Mutating an antibody Fv against a Pseudoalteromonas DUF3775 protein

Target, a DUF3775 domain-containing protein from Pseudoalteromonas: MNKQQALAEFVTFGPHKAQALNILLSDNSAVSLAISKAMLSVVLAKYLSGEIDEDELENWAGFVELRDEVDCTLIEDYLYALNNPELMGGINLDSIGNMLKLIKG

Starting Fv, with its heavy and light chains each numbered sequentially: VH: EVQLVESGGGLVKPGGSLKLSCAASGFTFSDYSMSWVRQTPEKRLELVAHIRSRRGRTYYPDTVKGRFTISRDNAKNTLYLQMSSLKSEDTAMYYCTRGKKIVYAMDYWGQGTTLTVSS VL: DIVMTQSHKFMSTSVGDRVSITCKASQDLEYFLAWYQQRPGQSPKLLIYSAKYRYTGVPDRFTGSGSGTDFTFTISSVQAEDLAVYYCQQSQKLPFTFGGGTKLEIK

A model of the two together, with the target as the first chain:
Amino acid sequence: MNKQQALAEFVTFGPHKAQALNILLSDNSAVSLAISKAMLSVVLAKYLSGEIDEDELENWAGFVELRDEVDCTLIEDYLYALNNPELMGGINLDSIGNMLKLIKG
Amino acid sequence: EVQLVESGGGLVKPGGSLKLSCAASGFTFSDYSMSWVRQTPEKRLELVAHIRSRRGRTYYPDTVKGRFTISRDNAKNTLYLQMSSLKSEDTAMYYCTRGKKIVYAMDYWGQGTTLTVSS
Amino acid sequence: DIVMTQSHKFMSTSVGDRVSITCKASQDLEYFLAWYQQRPGQSPKLLIYSAKYRYTGVPDRFTGSGSGTDFTFTISSVQAEDLAVYYCQQSQKLPFTFGGGTKLEIK
Repeated sequence: MNKQQALAEFVTFGPHKAQALNILLSDNSAVSLAISKAMLSVVLAKYLSGEIDEDELENWAGFVELRDEVDCTLIEDYLYALNNPELMGGINLDSIGNMLKLIKG
Repeated sequence: EVQLVESGGGLVKPGGSLKLSCAASGFTFSDYSMSWVRQTPEKRLELVAHIRSRRGRTYYPDTVKGRFTISRDNAKNTLYLQMSSLKSEDTAMYYCTRGKKIVYAMDYWGQGTTLTVSS
Repeated sequence: DIVMTQSHKFMSTSVGDRVSITCKASQDLEYFLAWYQQRPGQSPKLLIYSAKYRYTGVPDRFTGSGSGTDFTFTISSVQAEDLAVYYCQQSQKLPFTFGGGTKLEIK
């Protein structure tokens, strides 16, 4: 798994997330990943299914907002809401379900 | 060789303003997030401003929000900190720092420039 | 804000001793923790990033361990030049926050 694949695996909570994290933490080489609406949909669906919890989704939103290696231009408004959850009544099944409907609409 | 050189520190009265500069060399400045970190007389380290490499998005802790402005000029490889409404609590050594990619540990620090806010 | 706690502000040791400095976080950092050394009159210097990786040029006697909320920085055989203040720092979330520092004094 190269560093580009590792970043994509980590930010989508893929099955090899732990291996991906080790690659990301150990290597200083350049990498860049644009987060698509499709990738965001994967993350939100994992929250809705219970695969990840509210804390993991909040940590994810902070991680991708912080890192220059992650380009969030395509999802900027959704990411803003996730990092300011009061604006949507908190992070819960209703608010995230609505967000997913908006992305697909 | 990576170098960060701060300048612009000095003695300022409460309520005053001062602009710090950090000259960067030895790396592709536009690829890195940068921060200003201050060290108080009590030796506490505090982030006072952060700026991303892309889009120039900035962050400020509440203690300085509205008073301090971080900016960068990628063509001049220079980081800036504009400070206003200075308080005695802002007295510190101010360091320019570079964020290591992905992990954002601060892998390079300048020598620092001292701000003293006193009557 | 994530609070970083270094429970010992001072530690006294002798050359050749093994010393460990601890750092506790108020929230799960995963591995996003760094250790810095600040010698008298100098700027902080990165020693350990990602909890366990030595930065370039850092001697093997310096190691880091831990994950989540509990982290340890160890000097396996203290040298006279290791007289410094050691800080931990989290980079999981903005604002990046630092521990209060642990000053290592050499007898």

All structures and outcomes here were computed predictions, and nothing was measured in a lab.

1. Heavy V103D gave a better predicted binder than the start and became the running best. Like valine, the aspartate lay against target L25, so that contact did not explain the gain. The pose shifted, however, and target D68 acquired a salt bridge to heavy K101 and a hydrogen bond to heavy S33, which may have outweighed losses elsewhere.

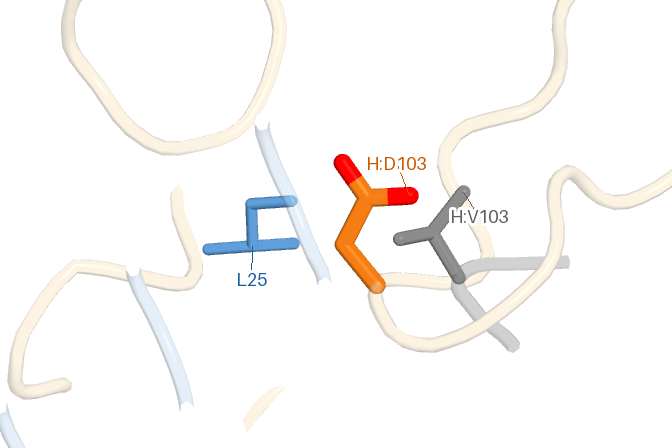
Heavy V103D beside target L25, with the old side chain gray, the new one orange and the target blue. Throughout, dashed lines are the polar contacts of just the one model drawn; the text follows the consensus of the predictions, so the two can differ.

2. Light L94N scored below the running best and was dropped. Leucine had covered target F63 and L66, whereas the polar asparagine only grazed L66. The pose moved, and heavy S33 and K101 let go of target D68, although heavy R52 formed a salt bridge there. Uncovering F63 may have contributed to the decline.

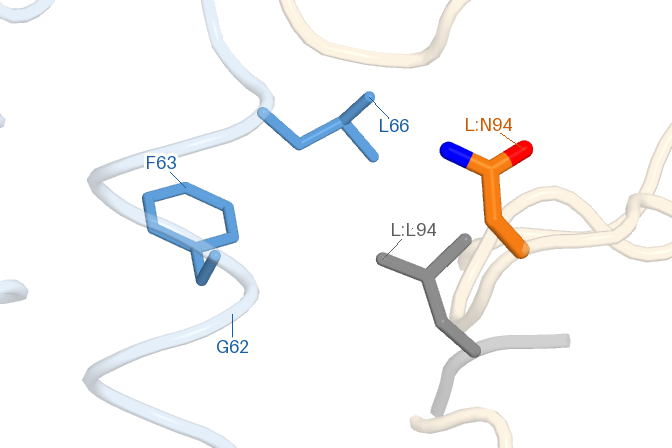
Light L94N with target G62, F63 and L66.

3. With heavy I102F and light K93L, the candidate was expected to be a stronger binder, and both mutations were kept. The phenylalanine retained target L24 and L25 and reached F63, while its backbone bonded to E69 as well as R67. Light K93 had touched only target N59; leucine added G62 and F63. Better burial of this hydrophobic patch probably helped, but the pose also shifted, and neither mutation was tested alone.

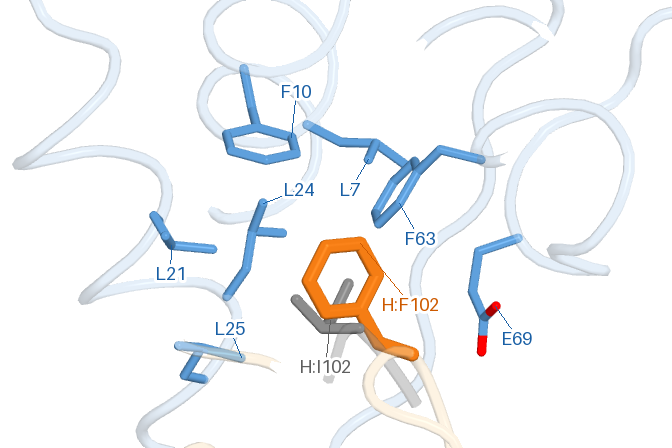
Heavy I102F among target L21, L24, L25, F63 and E69.

4. Heavy S53V scored about level with the running best and was not kept. Valine traded serine's side-chain hydrogen bond to target D68 for packing, while the backbone bond survived. The hydroxyl therefore seemed dispensable.

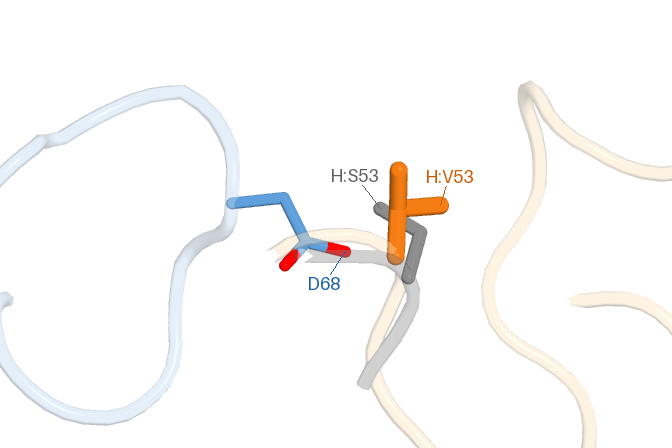
Heavy S53V beside target D68.

5. Heavy Y104F, light F32I and light S91W together made a far poorer predicted binder and were discarded. Heavy Y104 had hydrogen-bonded to target D68 and E69, light F32 had rested on target L21 and F63, and the light S91 backbone had bonded to target R67. The candidate could not be placed reliably, so its contacts were unknown. The missing tyrosine hydroxyl, the lost ring and crowding by tryptophan were all possible causes.

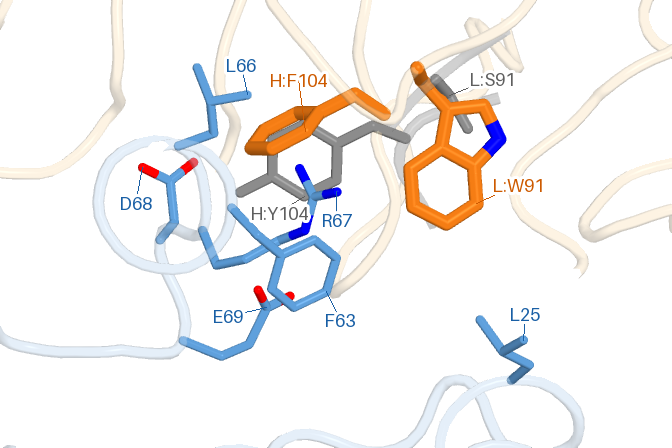
Heavy Y104F and light S91W near target L66, R67, D68 and E69.

6. The candidate carrying heavy R52K, heavy K100L and light Q92F scored above the running best and replaced it. Heavy K52 preserved the positive charge and the hydrogen bond to the target E65 backbone, leaning on D68 instead of L66. Heavy K100 had only brushed target N28, and leucine found no lasting partner. Light F92 kept its backbone bond to target R67 and laid its ring on N59 and F63. That packing was a plausible benefit, though this candidate did not separate the three effects.

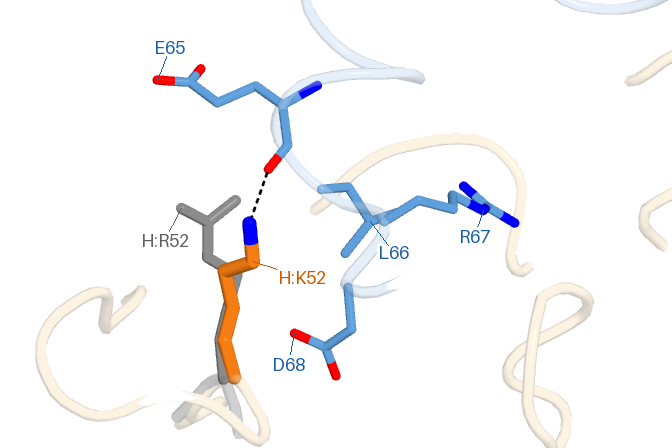
Heavy R52K with target E65, L66, R67 and D68.

7. Light E30L produced a better predicted binder and was carried forward. Glutamate's salt bridge to target K17 gave way to leucine packing against F10 and L21, and neighbouring light Y31 settled onto target L25. Covering nonpolar surface was apparently worth more here than the charge pair.

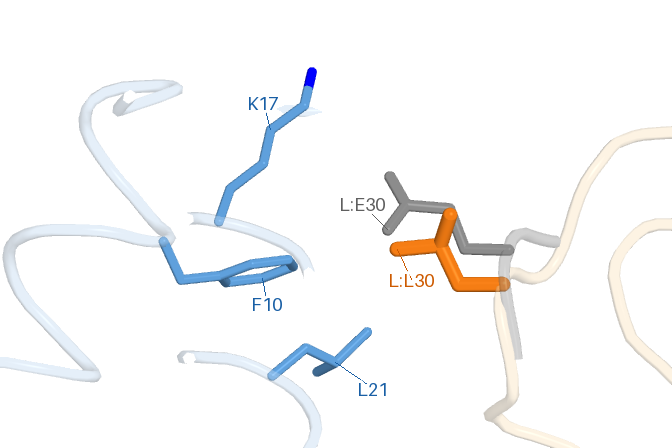
Light E30L beside target F10, K17 and L21.

8. Heavy F102L with heavy Y104G scored far below the running best, which stood. Leucine kept the backbone bonds at heavy 102 but packed only against target L24, giving up L21, L25 and F63. Glycine, having no side chain, lost tyrosine's packing on target L66 and R67 and its hydrogen bonds to D68 and E69. Either missing aromatic could have driven the fall.

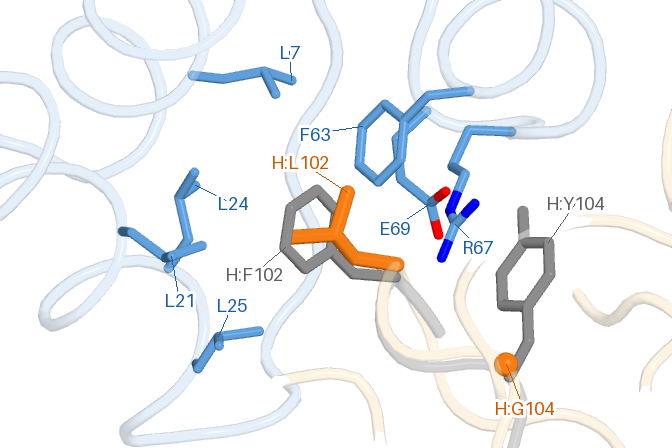
Heavy F102L and Y104G with target L21, L24, L25, F63, R67 and E69.

9. Combining light S50F and light F92N gave a candidate expected to be a much weaker binder, and it was rejected. Light F50 added target L21 to its L25 contact, but light L30 lost L21, and light Y31 and heavy F102 lost L25, suggesting that the ring displaced its neighbours. Light N92 hydrogen-bonded to target N59 but no longer covered F63. Crowding, lost aromatic packing or both may have been responsible.

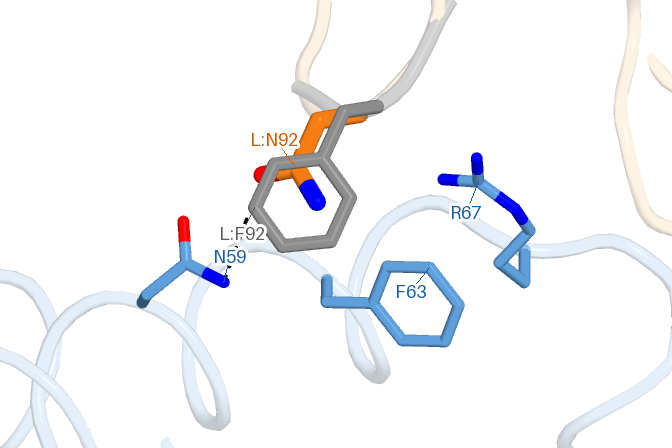
Light F92N near target N59, F63 and R67.

10. Light L94N, now in a different background, scored about the same as the running best and was left out. Asparagine again hardly reached target L66, but heavy K52 and Y59 moved onto that residue. Unlike in candidate 2, the leucine had no contact with target F63 to lose, which may explain the milder outcome.

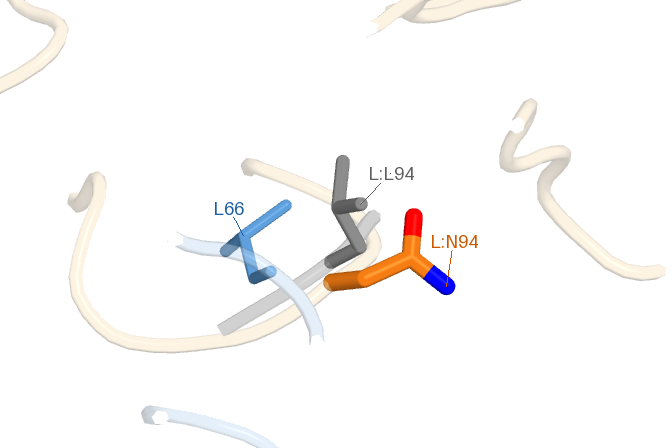
Light L94N beside target L66.

11. Heavy R54V and light Y31L yielded a comparable predicted binder, and neither was retained. Valine packed against target D68 and made a backbone bond where arginine had made only glancing contact. Light L31 held target L25 and added L21, but heavy F102 lost L21, so the packing may simply have been redistributed.

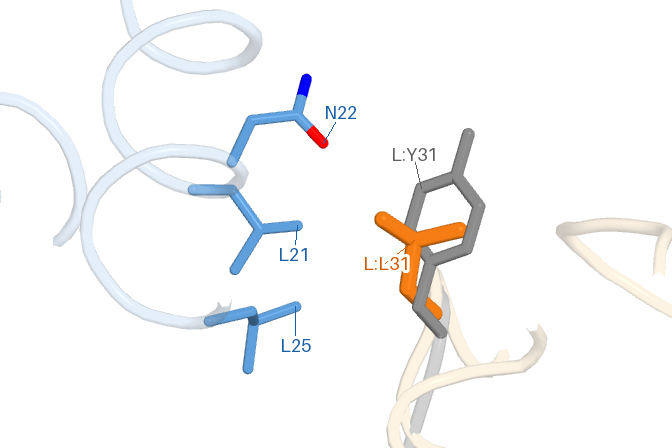
Light Y31L with target L21, N22 and L25.

12. Heavy K52E plus heavy S53R made a poorer predicted binder, and both were dropped. Glutamate lost lysine's bond to the target E65 backbone and put a negative charge close to D68. Heavy R53 exchanged serine's side-chain bond to D68 for packing, as valine had done without penalty. Repulsion at heavy 52 was thus the likelier cause, though it was not isolated.

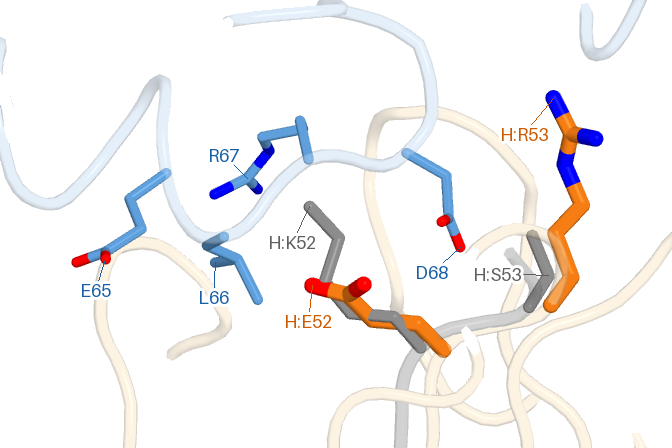
Heavy K52E and S53R near target E65, L66, R67 and D68.

13. Heavy K101L, light Y53L and light L94N left predicted binding about unchanged, and the running best stayed. Heavy 101 swapped a faint contact with target E69 for packing on A30. Light 53 largely withdrew from target L25 and S26, as did light 94 from L66. Heavy K52 and Y59 again took up L66, perhaps compensating.

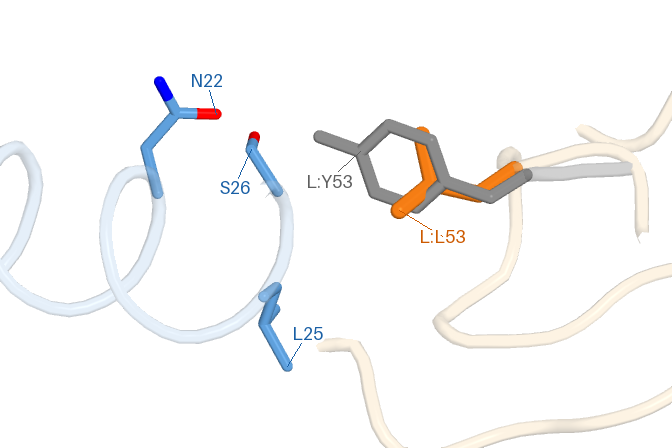
Light Y53L beside target N22, L25 and S26.

14. Light Y31L with light F92Y scored on a par with the running best and was not adopted. Leucine again gained target L21 while heavy F102 lost it. Tyrosine reproduced phenylalanine's packing on target N59 and F63 and its backbone bond to R67, suggesting that either ring suited light 92.

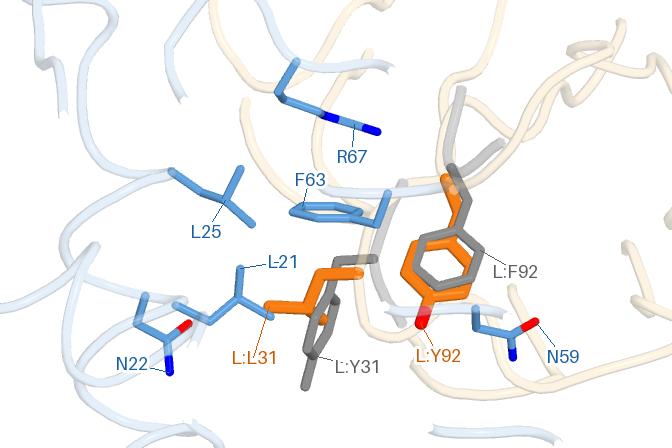
Light F92Y and Y31L with target L21, L25, N59, F63 and R67.

15. The candidate with heavy R57E, heavy Y104F and light L93M was expected to be a far weaker binder and was discarded. Reversing the charge at heavy 57 removed the salt bridge to target E65. Heavy F104 still lay against target L66 and R67 but, lacking a hydroxyl, lost the bonds to E69 and the D68 backbone. Light M93 kept target G62 and traded F63 for N59. The lost polar bonds probably mattered, although the three effects could not be separated.

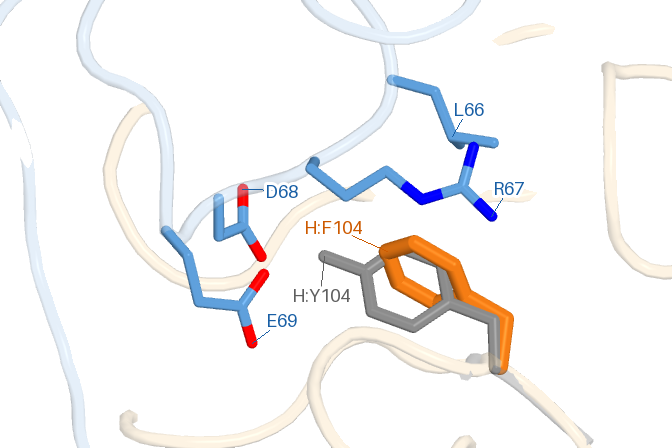
Heavy Y104F with target L66, R67, D68 and E69.

16. Heavy S53V, repeated on the later running best, gave a similar predicted binder and was not kept. Packing once more replaced the hydroxyl's bond to target D68, with the backbone bond intact. Heavy R54 gained a salt bridge to target D71 and heavy F102 lost target L21, with no evident net effect.

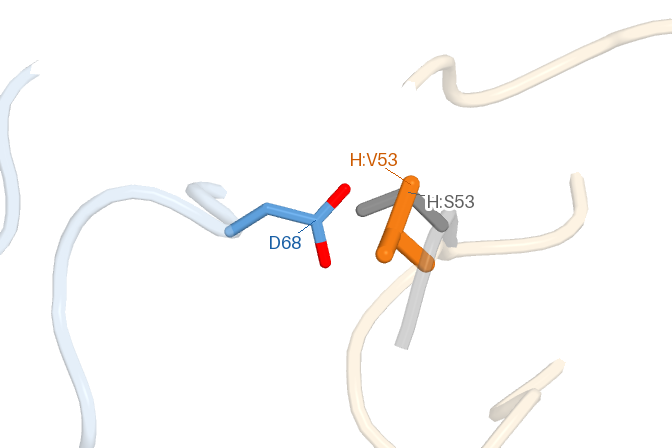
Heavy S53V next to target D68.

Candidate 7 was the best overall, a far better predicted binder than the start, with a confidently modelled interface. It carried heavy R52K, K100L, I102F and V103D, and light E30L, Q92F and K93L.

Final sequence: VH: EVQLVESGGGLVKPGGSLKLSCAASGFTFSDYSMSWVRQTPEKRLELVAHIKSRRGRTYYPDTVKGRFTISRDNAKNTLYLQMSSLKSEDTAMYYCTRGLKFDYAMDYWGQGTTLTVSS VL: DIVMTQSHKFMSTSVGDRVSITCKASQDLLYFLAWYQQRPGQSPKLLIYSAKYRYTGVPDRFTGSGSGTDFTFTISSVQAEDLAVYYCQQSFLLPFTFGGGTKLEIK

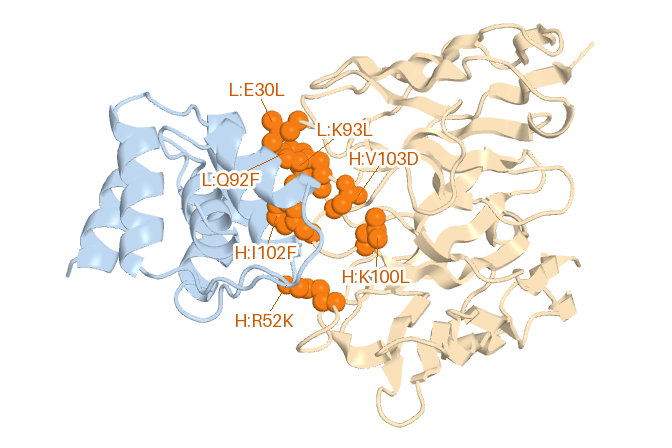
The whole final complex, with the target pale blue, the binder pale orange and side chains that differ from the start as orange spheres.

The predictions favored hydrophobic cover for the target's helical patch of F10, L21, L24, L25 and F63. This came from phenylalanine at heavy 102 and light 32, leucine at light 30 and 93, and an aromatic ring at light 92. Light L94 and F96 covered target L66, although L94 became replaceable in later candidates.

Along target E65 to E69, a largely acidic stretch, they favored positive side chains at heavy 52 and 57, and tyrosine at heavy 104, which supplied both packing and hydrogen bonds. Target R67 was held by the backbones of heavy 102 and light 91 and 92. Aspartate was preferred to valine at heavy 103, possibly through its effect on the pose, while heavy 53 and 54 tolerated valine and light 31 tolerated leucine.

The predictions argued against acidic residues at heavy 52 and 57, bulky rings in place of the serines at light 50 and 91, and removal of the central aromatics or the heavy Y104 hydroxyl. Each of these cautions was inferred from mutations made in combination.